Changes to a nanobody designed against an Hpt domain-containing protein

Target, an Hpt domain-containing protein from Candidatus Thiosymbion oneisti: MEEKRVNTESIATDLPAWDEAAALEIAGDNLDLARELVQMLVRGLPQDLSDLRRCFQASDWPLLTATAHRMRGATSYCGVPALDAHLKALEDSAKAGDRERVDAELAQVVREAERLTRTMTPTE

Starting nanobody, numbered sequentially along the chain: EVQLVESGGGLVQTGDSLRLSCAASGSTFEILIMAWFRQAPGKQRELVARVSNSGNINYADFAKVRFTISRDTAKQTVYLQMSSLRPEDTAVYYCAVLADFREYWGQGTQVTVSS

Computed backbone of the complex, before any changes:
């Protein structure tokens, strides 16, 4: 049960980067709109991540909390459960002022933002 | 911060045409979607049409043939051209926008179609 099993406490490990069914429900079964919304989110992620890193470097937990919360407002239109889950954990960690947890969850947010970007970028 | 002003409603006869417009102001963010909804007396609010920033359009089934949505990006204005109006189109028509992933709603404009 040890090193070969993923613990259910690792909530983002099994979540998809983009949940098309959820995104379609939000977009009224219009796939082109669903894709446009998540693409708009993805285009904003580099600036959002830069803002989060800046808040972390300044130890500005209130601003980091507000930034994560704003990003979750956007993720709610896009069907992005993995990124949303780690943004929630980041927001909660910043509210608690727990620098080590904030650092860890910020790393996870970065990983999931990169995975979402790859998922929504055509490959050749 | 985003303010929406609908206009163009009124009382018309069956078969008439009517053009609604909605001007958005006060947004410092790109408006992602502009839309029209309607609510008839005793009914739930329902989508009529929406248009995204890239020009993707959805129409409700009842609107596909008789109504046309369009957007003037320079004026931040959305239009609804309604043709062959019927009494069942009588409703308050609401403008809605999605800006910075936040929803904004107008006060609504009444459209009344007499037989």
């Amino acid at each position: 049960m040890e090193e070969k099993r993923v613990n259910t406490e690792s909530i983002a490990t099994d979540l998809p980067a983009w949940d098309e069914a959820a995104a379609l429900e939000i977009a009224g079964d219009n796939l082109d709109l669903a894709r446009e919304l998540v693409q708009m989110l993805v285009r904003g992620l580099p600036q959002d991540l830069s803002d989060l890193r800046r808040c972390f470097q300044a130890s500005d937990w209130p601003l980091l909390t507000a930034t994560a919360h704003r990003m979750r407002g956007a993720t709610s239109y896009c069907g992005v459960p993995a990124l949303d889950a780690h943004l929630k954990a980041l927001e909660d960690s910043a509210k608690a002022g727990d620098r080590e947890r904030v650092d860890a969850e910020l790393a996870q947010v970065v990983r999931e933002a990169e995975r979402l970007t790859r998922t929504m970028t055509p490959t050749e | 911060e985003v303010q929406l002003v609908e206009s163009g409603g009124g009382l018309v006869q069956t078969g008439d045409s009517l053009r609604l417009s909605c001007a958005a102001s006060g947004s410092t963010f790109e408006i992602l979607i502009m839309a029209w909804f309607r609510q008839a007396p005793g009914k739930q609010r329902e989508l009529v049409a929406r248009v995204s920033n890239s020009g993707n359009i959805n129409y409700a089934d009842f609107a596909k043939v008789r109504f046309t949505i369009s957007r003037d990006t320079a004026k931040q204005t959305v239009y609804l051209q309604m043709s062959s109006l019927r009494p069942e189109d009588t409703a308050v028509y609401y403008c809605a926008v999605l800006a910075d992933f936040r929803e904004y709603w107008g006060q609504g404009t009444q459209v009344t179609v007499s037989s």

All structures and effects on binding described here are computer predictions, not measurements.

1. In the nanobody's CDR3, F101 lies against the target's helical residues L37, M40, L41, A74, Y77 and C78. What does F101V do? Result: The candidate scores far below the starting sequence, which remains the parent sequence. No reliable binding arrangement emerges, so valine's contacts are unknown. It is hydrophobic like phenylalanine, but probably too short to cover this broad, mostly nonpolar patch.

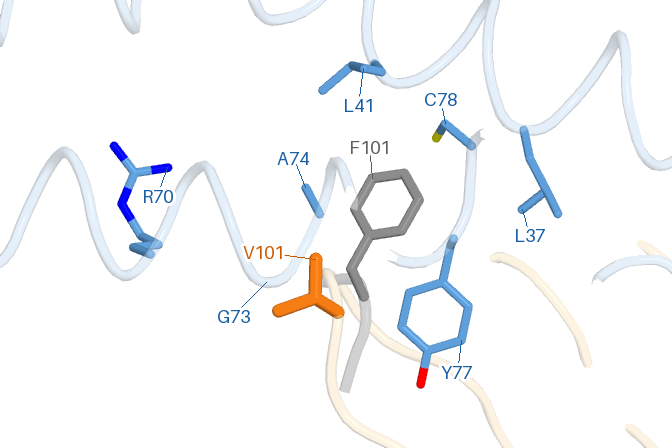
F101V laid onto the parent's pose, with the old side chain gray, the new one orange and target residues, including L37, L41, A74 and Y77, blue. Only one of the repeated predictions is pictured each time, with dashes for its possible hydrogen bonds; the discussion ignores those that don't recur across predictions.

2. How does F101W fare, replacing the same phenylalanine on the same target patch? Result: This change is expected to enhance affinity greatly, and the candidate becomes the parent sequence. W101 meets target L37, M40, L41, A74, Y77 and C78, just as phenylalanine does. Since the partners are the same, the gain likely comes from the larger indole ring covering them more fully.

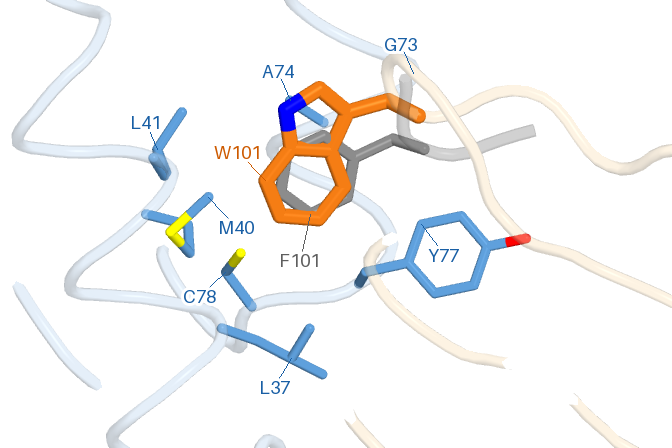
F101W among target residues L37, M40, L41, G73, A74, Y77 and C78.

3. The binder's W101 now occupies the patch around target L37, M40 and Y77. What follows from W101R? Result: Predicted affinity falls sharply, so tryptophan stays. The nanobody can no longer be placed on the target with confidence. Arginine is large, but also flexible and charged, and together with the valine result this suggests that the patch needs both size and nonpolar surface.

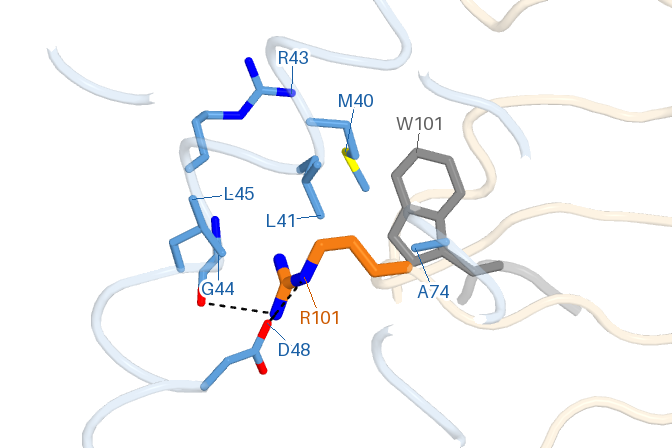
W101R with target residues including M40, L41, R43, D48 and A74.

4. In CDR2, N56 rests on target D32 and L33 and forms a hydrogen bond with E36. What is the effect of N56S? Result: The candidate scores about level with the parent sequence and is not carried forward. S56 gives up those contacts and forms a hydrogen bond with target N30. One polar contact may be compensating for the loss of another.

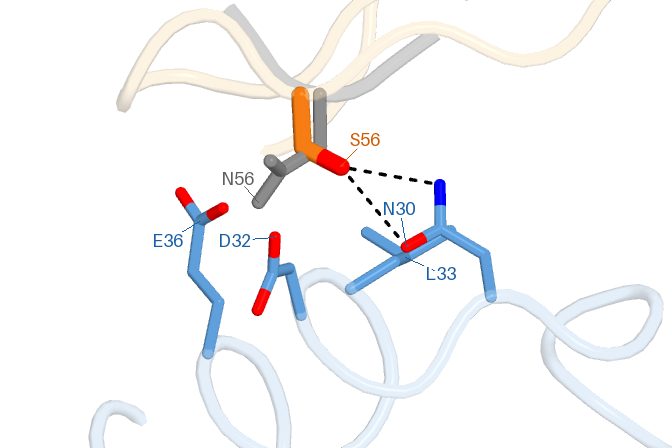
N56S beside target residues N30, D32, L33 and E36.

5. E103, in CDR3, both lies against target Y77 and forms a hydrogen bond with it. How does E103P compare? Result: It scores far below the parent sequence and is dropped. The modelled complex is too uncertain to assign contacts. Proline's side chain cannot form that hydrogen bond, and its ring restricts the backbone, which might also distort the loop carrying the binder's W101.

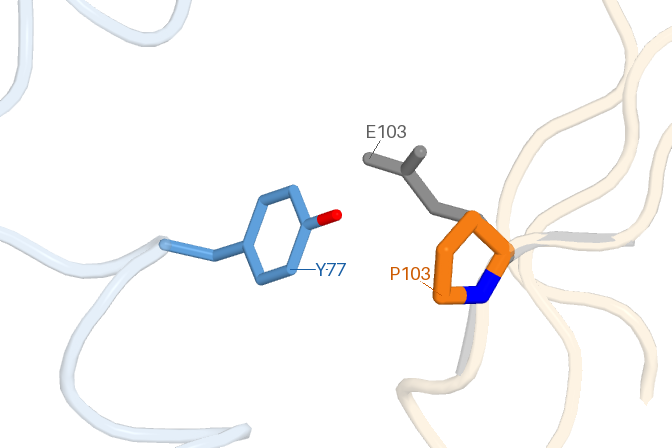
E103P laid onto the parent's pose, with target Y77.

6. The binder's R50, in CDR2, makes hydrogen bonds to the backbone of target I26 and A27. What happens with R50I? Result: The change is expected to reduce affinity greatly, and arginine is retained. I50 touches target L33, but the backbone bonds are gone, as is the bond between binder N58 and target N30. A short nonpolar side chain apparently cannot replace arginine's reach and hydrogen bond donors, which may also steady neighbouring contacts.

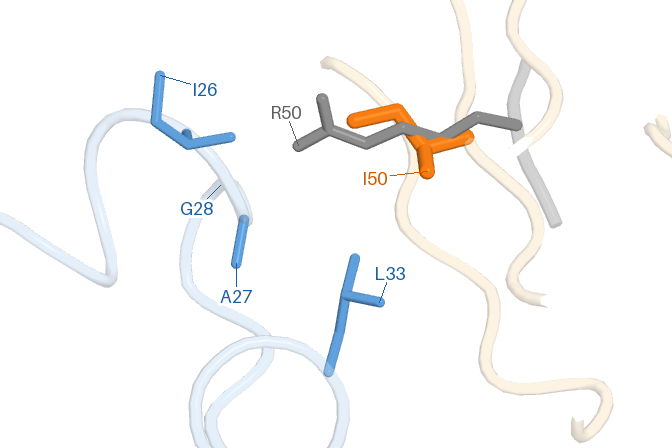
R50I with target residues I26, A27, G28 and L33.

7. I57, also in CDR2, uses its backbone to form a hydrogen bond with target N30. Where does I57T rank? Result: Predicted affinity is essentially unchanged, and the parent sequence keeps isoleucine. T57 makes the same bond. Because this contact belongs to the main chain, exchanging one branched side chain for a more polar one probably matters little to the target.

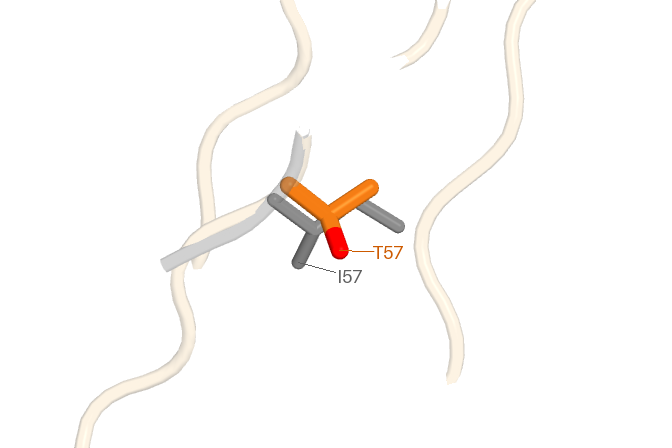
I57T, with no target residue close enough to be drawn.

8. S52 in CDR2 forms a hydrogen bond with target E36. What does S52D do? Result: The candidate scores far below the parent sequence and is set aside. Its position on the target is uncertain. A likely cause is charge repulsion: serine can donate a hydrogen bond to glutamate, whereas aspartate would bring a second negative charge next to it.

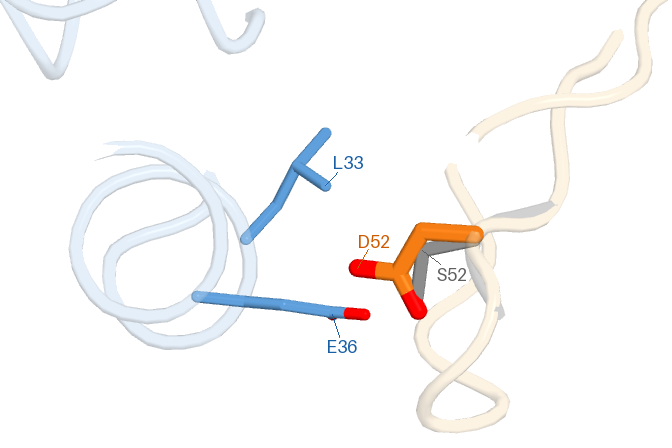
S52D laid onto the parent's pose, with target L33 and E36.

9. What about S52G, which removes the serine side chain that bonds to target E36? Result: A large reduction in affinity is expected, so serine remains. G52 only grazes target L33 and E36. Elsewhere, binder I33 gains a contact with target L37, while binder R50 loses its bond to the backbone of target A27. Since an uncharged replacement also does poorly, the serine hydroxyl itself seems important, though glycine may loosen the loop as well.

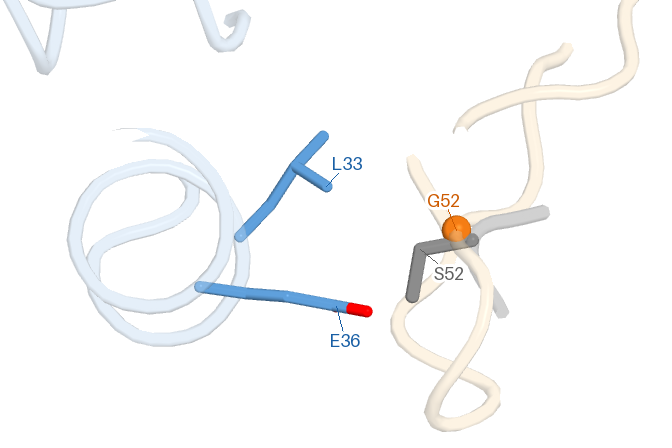
S52G near target residues L33 and E36.

10. S54 in CDR2 forms hydrogen bonds with target E36 through both its backbone and its side chain. How does S54Y fare? Result: It scores far below the parent sequence and is not adopted. Y54 keeps the backbone bond and leans on target E36 and M40, but the side-chain bond disappears. The bulky ring may be an awkward fit beside the glutamate.

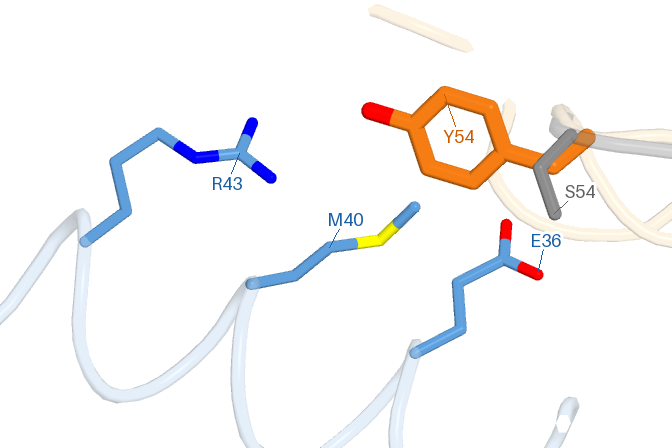
S54Y with target residues E36, M40 and R43.

11. In CDR1, L32 sits against target M40. What is the effect of L32I? Result: This candidate scores above the parent sequence and takes its place, now carrying L32I+F101W. I32 still sits against M40, so the contacts alone do not explain the gain. Isoleucine branches closer to the backbone and may fit the methionine more snugly while keeping the contact nonpolar.

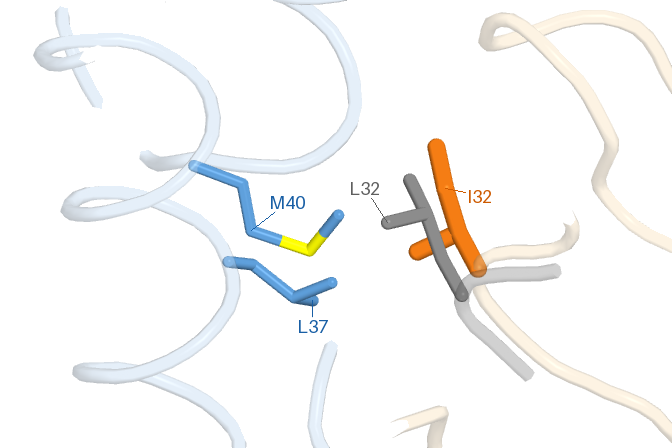
L32I beside target residues L37 and M40.

12. In this parent sequence, the binder's S54 still bonds to target E36 through backbone and side chain. What follows from S54F? Result: The change is expected to reduce affinity, and serine stays. F54 retains only the backbone bond and presses against target E36 and R43, while binder N56 loses contact with target D32. Accommodating a rigid ring may shift the neighbouring part of CDR2.

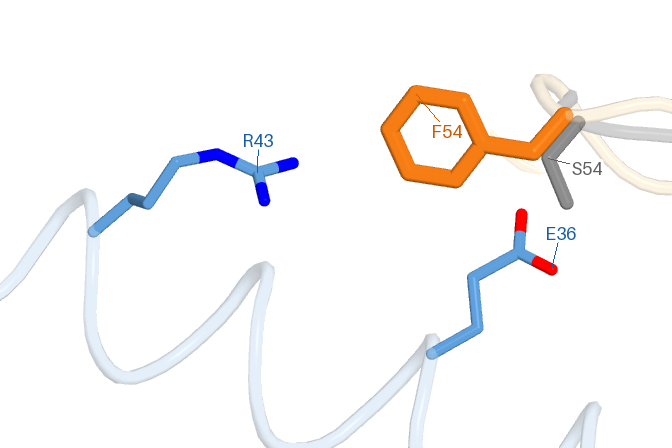
S54F with target residues E36 and R43.

13. How does S54L compare, putting leucine in place of the same serine that bonds to target E36? Result: The candidate and the parent sequence score about the same, and the parent is kept. L54 holds the backbone bond and rests against E36. Serine's side-chain bond therefore appears replaceable, and the losses with tyrosine and phenylalanine more likely reflect the size or shape of their rings.

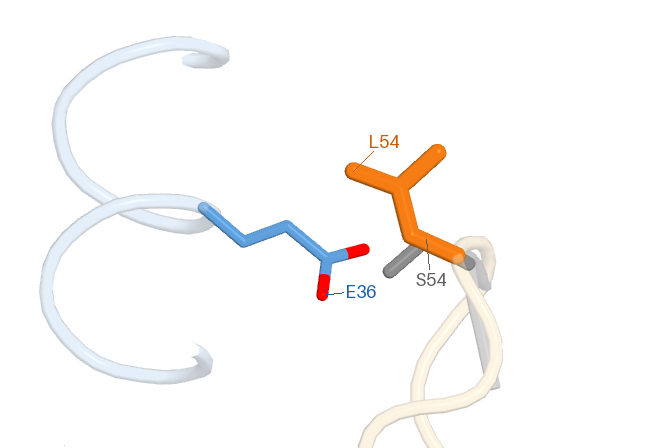
S54L next to target E36.

14. The binder's E30, in CDR1, makes only glancing contact with target M40. What does E30N do? Result: No appreciable shift in affinity is expected, and the change is left out. The new asparagine likewise just brushes M40. This position seems to lie at the edge of the interface, where removing a negative charge has little consequence.

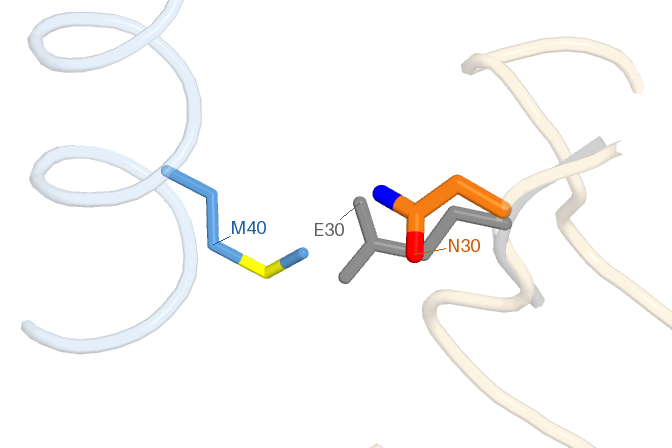
The binder change E30N, with target M40.

15. N53 in CDR2 has only marginal contact with target E36. Where does N53A rank? Result: It scores on a par with the parent sequence, which stays as it is. A53 forms a backbone hydrogen bond with E36, binder R50 gains contact with target L33, and binder W101 with target G73. These additions bring no clear predicted benefit, and the asparagine side chain appears to contribute little.

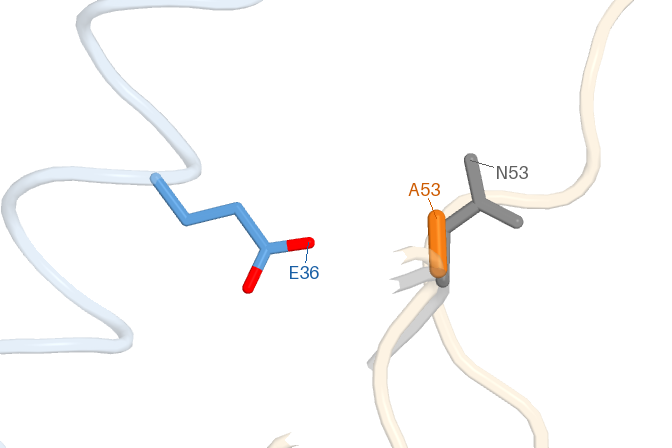
N53A next to target E36.

16. L98 in CDR3 lies against target Y77. What happens with L98Y? Result: The candidate scores far below the parent sequence, so leucine is retained. No dependable structure of the complex is available to show why. Tyrosine may be too bulky for a spot where the binder's W101 and E103 also gather around target Y77.

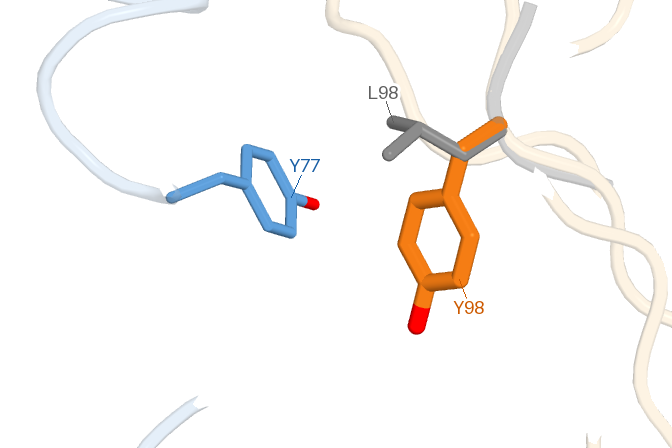
L98Y laid onto the parent's pose, with target Y77.

The best design overall carries L32I+F101W. It scores far above the starting nanobody, and its interface is predicted with confidence.

Final sequence: EVQLVESGGGLVQTGDSLRLSCAASGSTFEIIIMAWFRQAPGKQRELVARVSNSGNINYADFAKVRFTISRDTAKQTVYLQMSSLRPEDTAVYYCAVLADWREYWGQGTQVTVSS

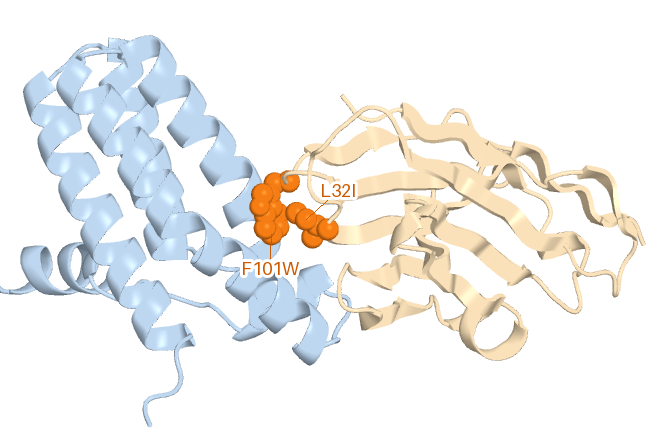
The whole final complex, with the target pale blue, the binder pale orange and the side chains changed by L32I+F101W as orange spheres.

Against this target, the predictions favor a binder that pairs a nonpolar anchor with a network of hydrogen bonds. The anchor is a large aromatic side chain at binder position 101, with tryptophan the best of those tried, covering target L37, M40, A74, Y77 and C78 in the final design. Around it, they favor isoleucine over leucine at position 32 against target M40, with leucine at 98 and glutamate at 103 against target Y77.

On the polar side, the predictions favor hydrogen bond donors in CDR2: the long R50 reaching the backbone of target I26 and A27, and the small S52 meeting target E36. Binder S54 and N56 also bond to E36, while binder N58, which is never varied, bonds to target A27, G28 and N30. Binder positions 30, 53, 56 and 57 each tolerate the one replacement tried, and 54 accepts leucine. The changes to avoid, as modelled, are a small or charged residue at 101, proline at 103, an aromatic ring at 54 or 98, and loss of the donors at 50 or 52, including an acidic replacement facing target E36.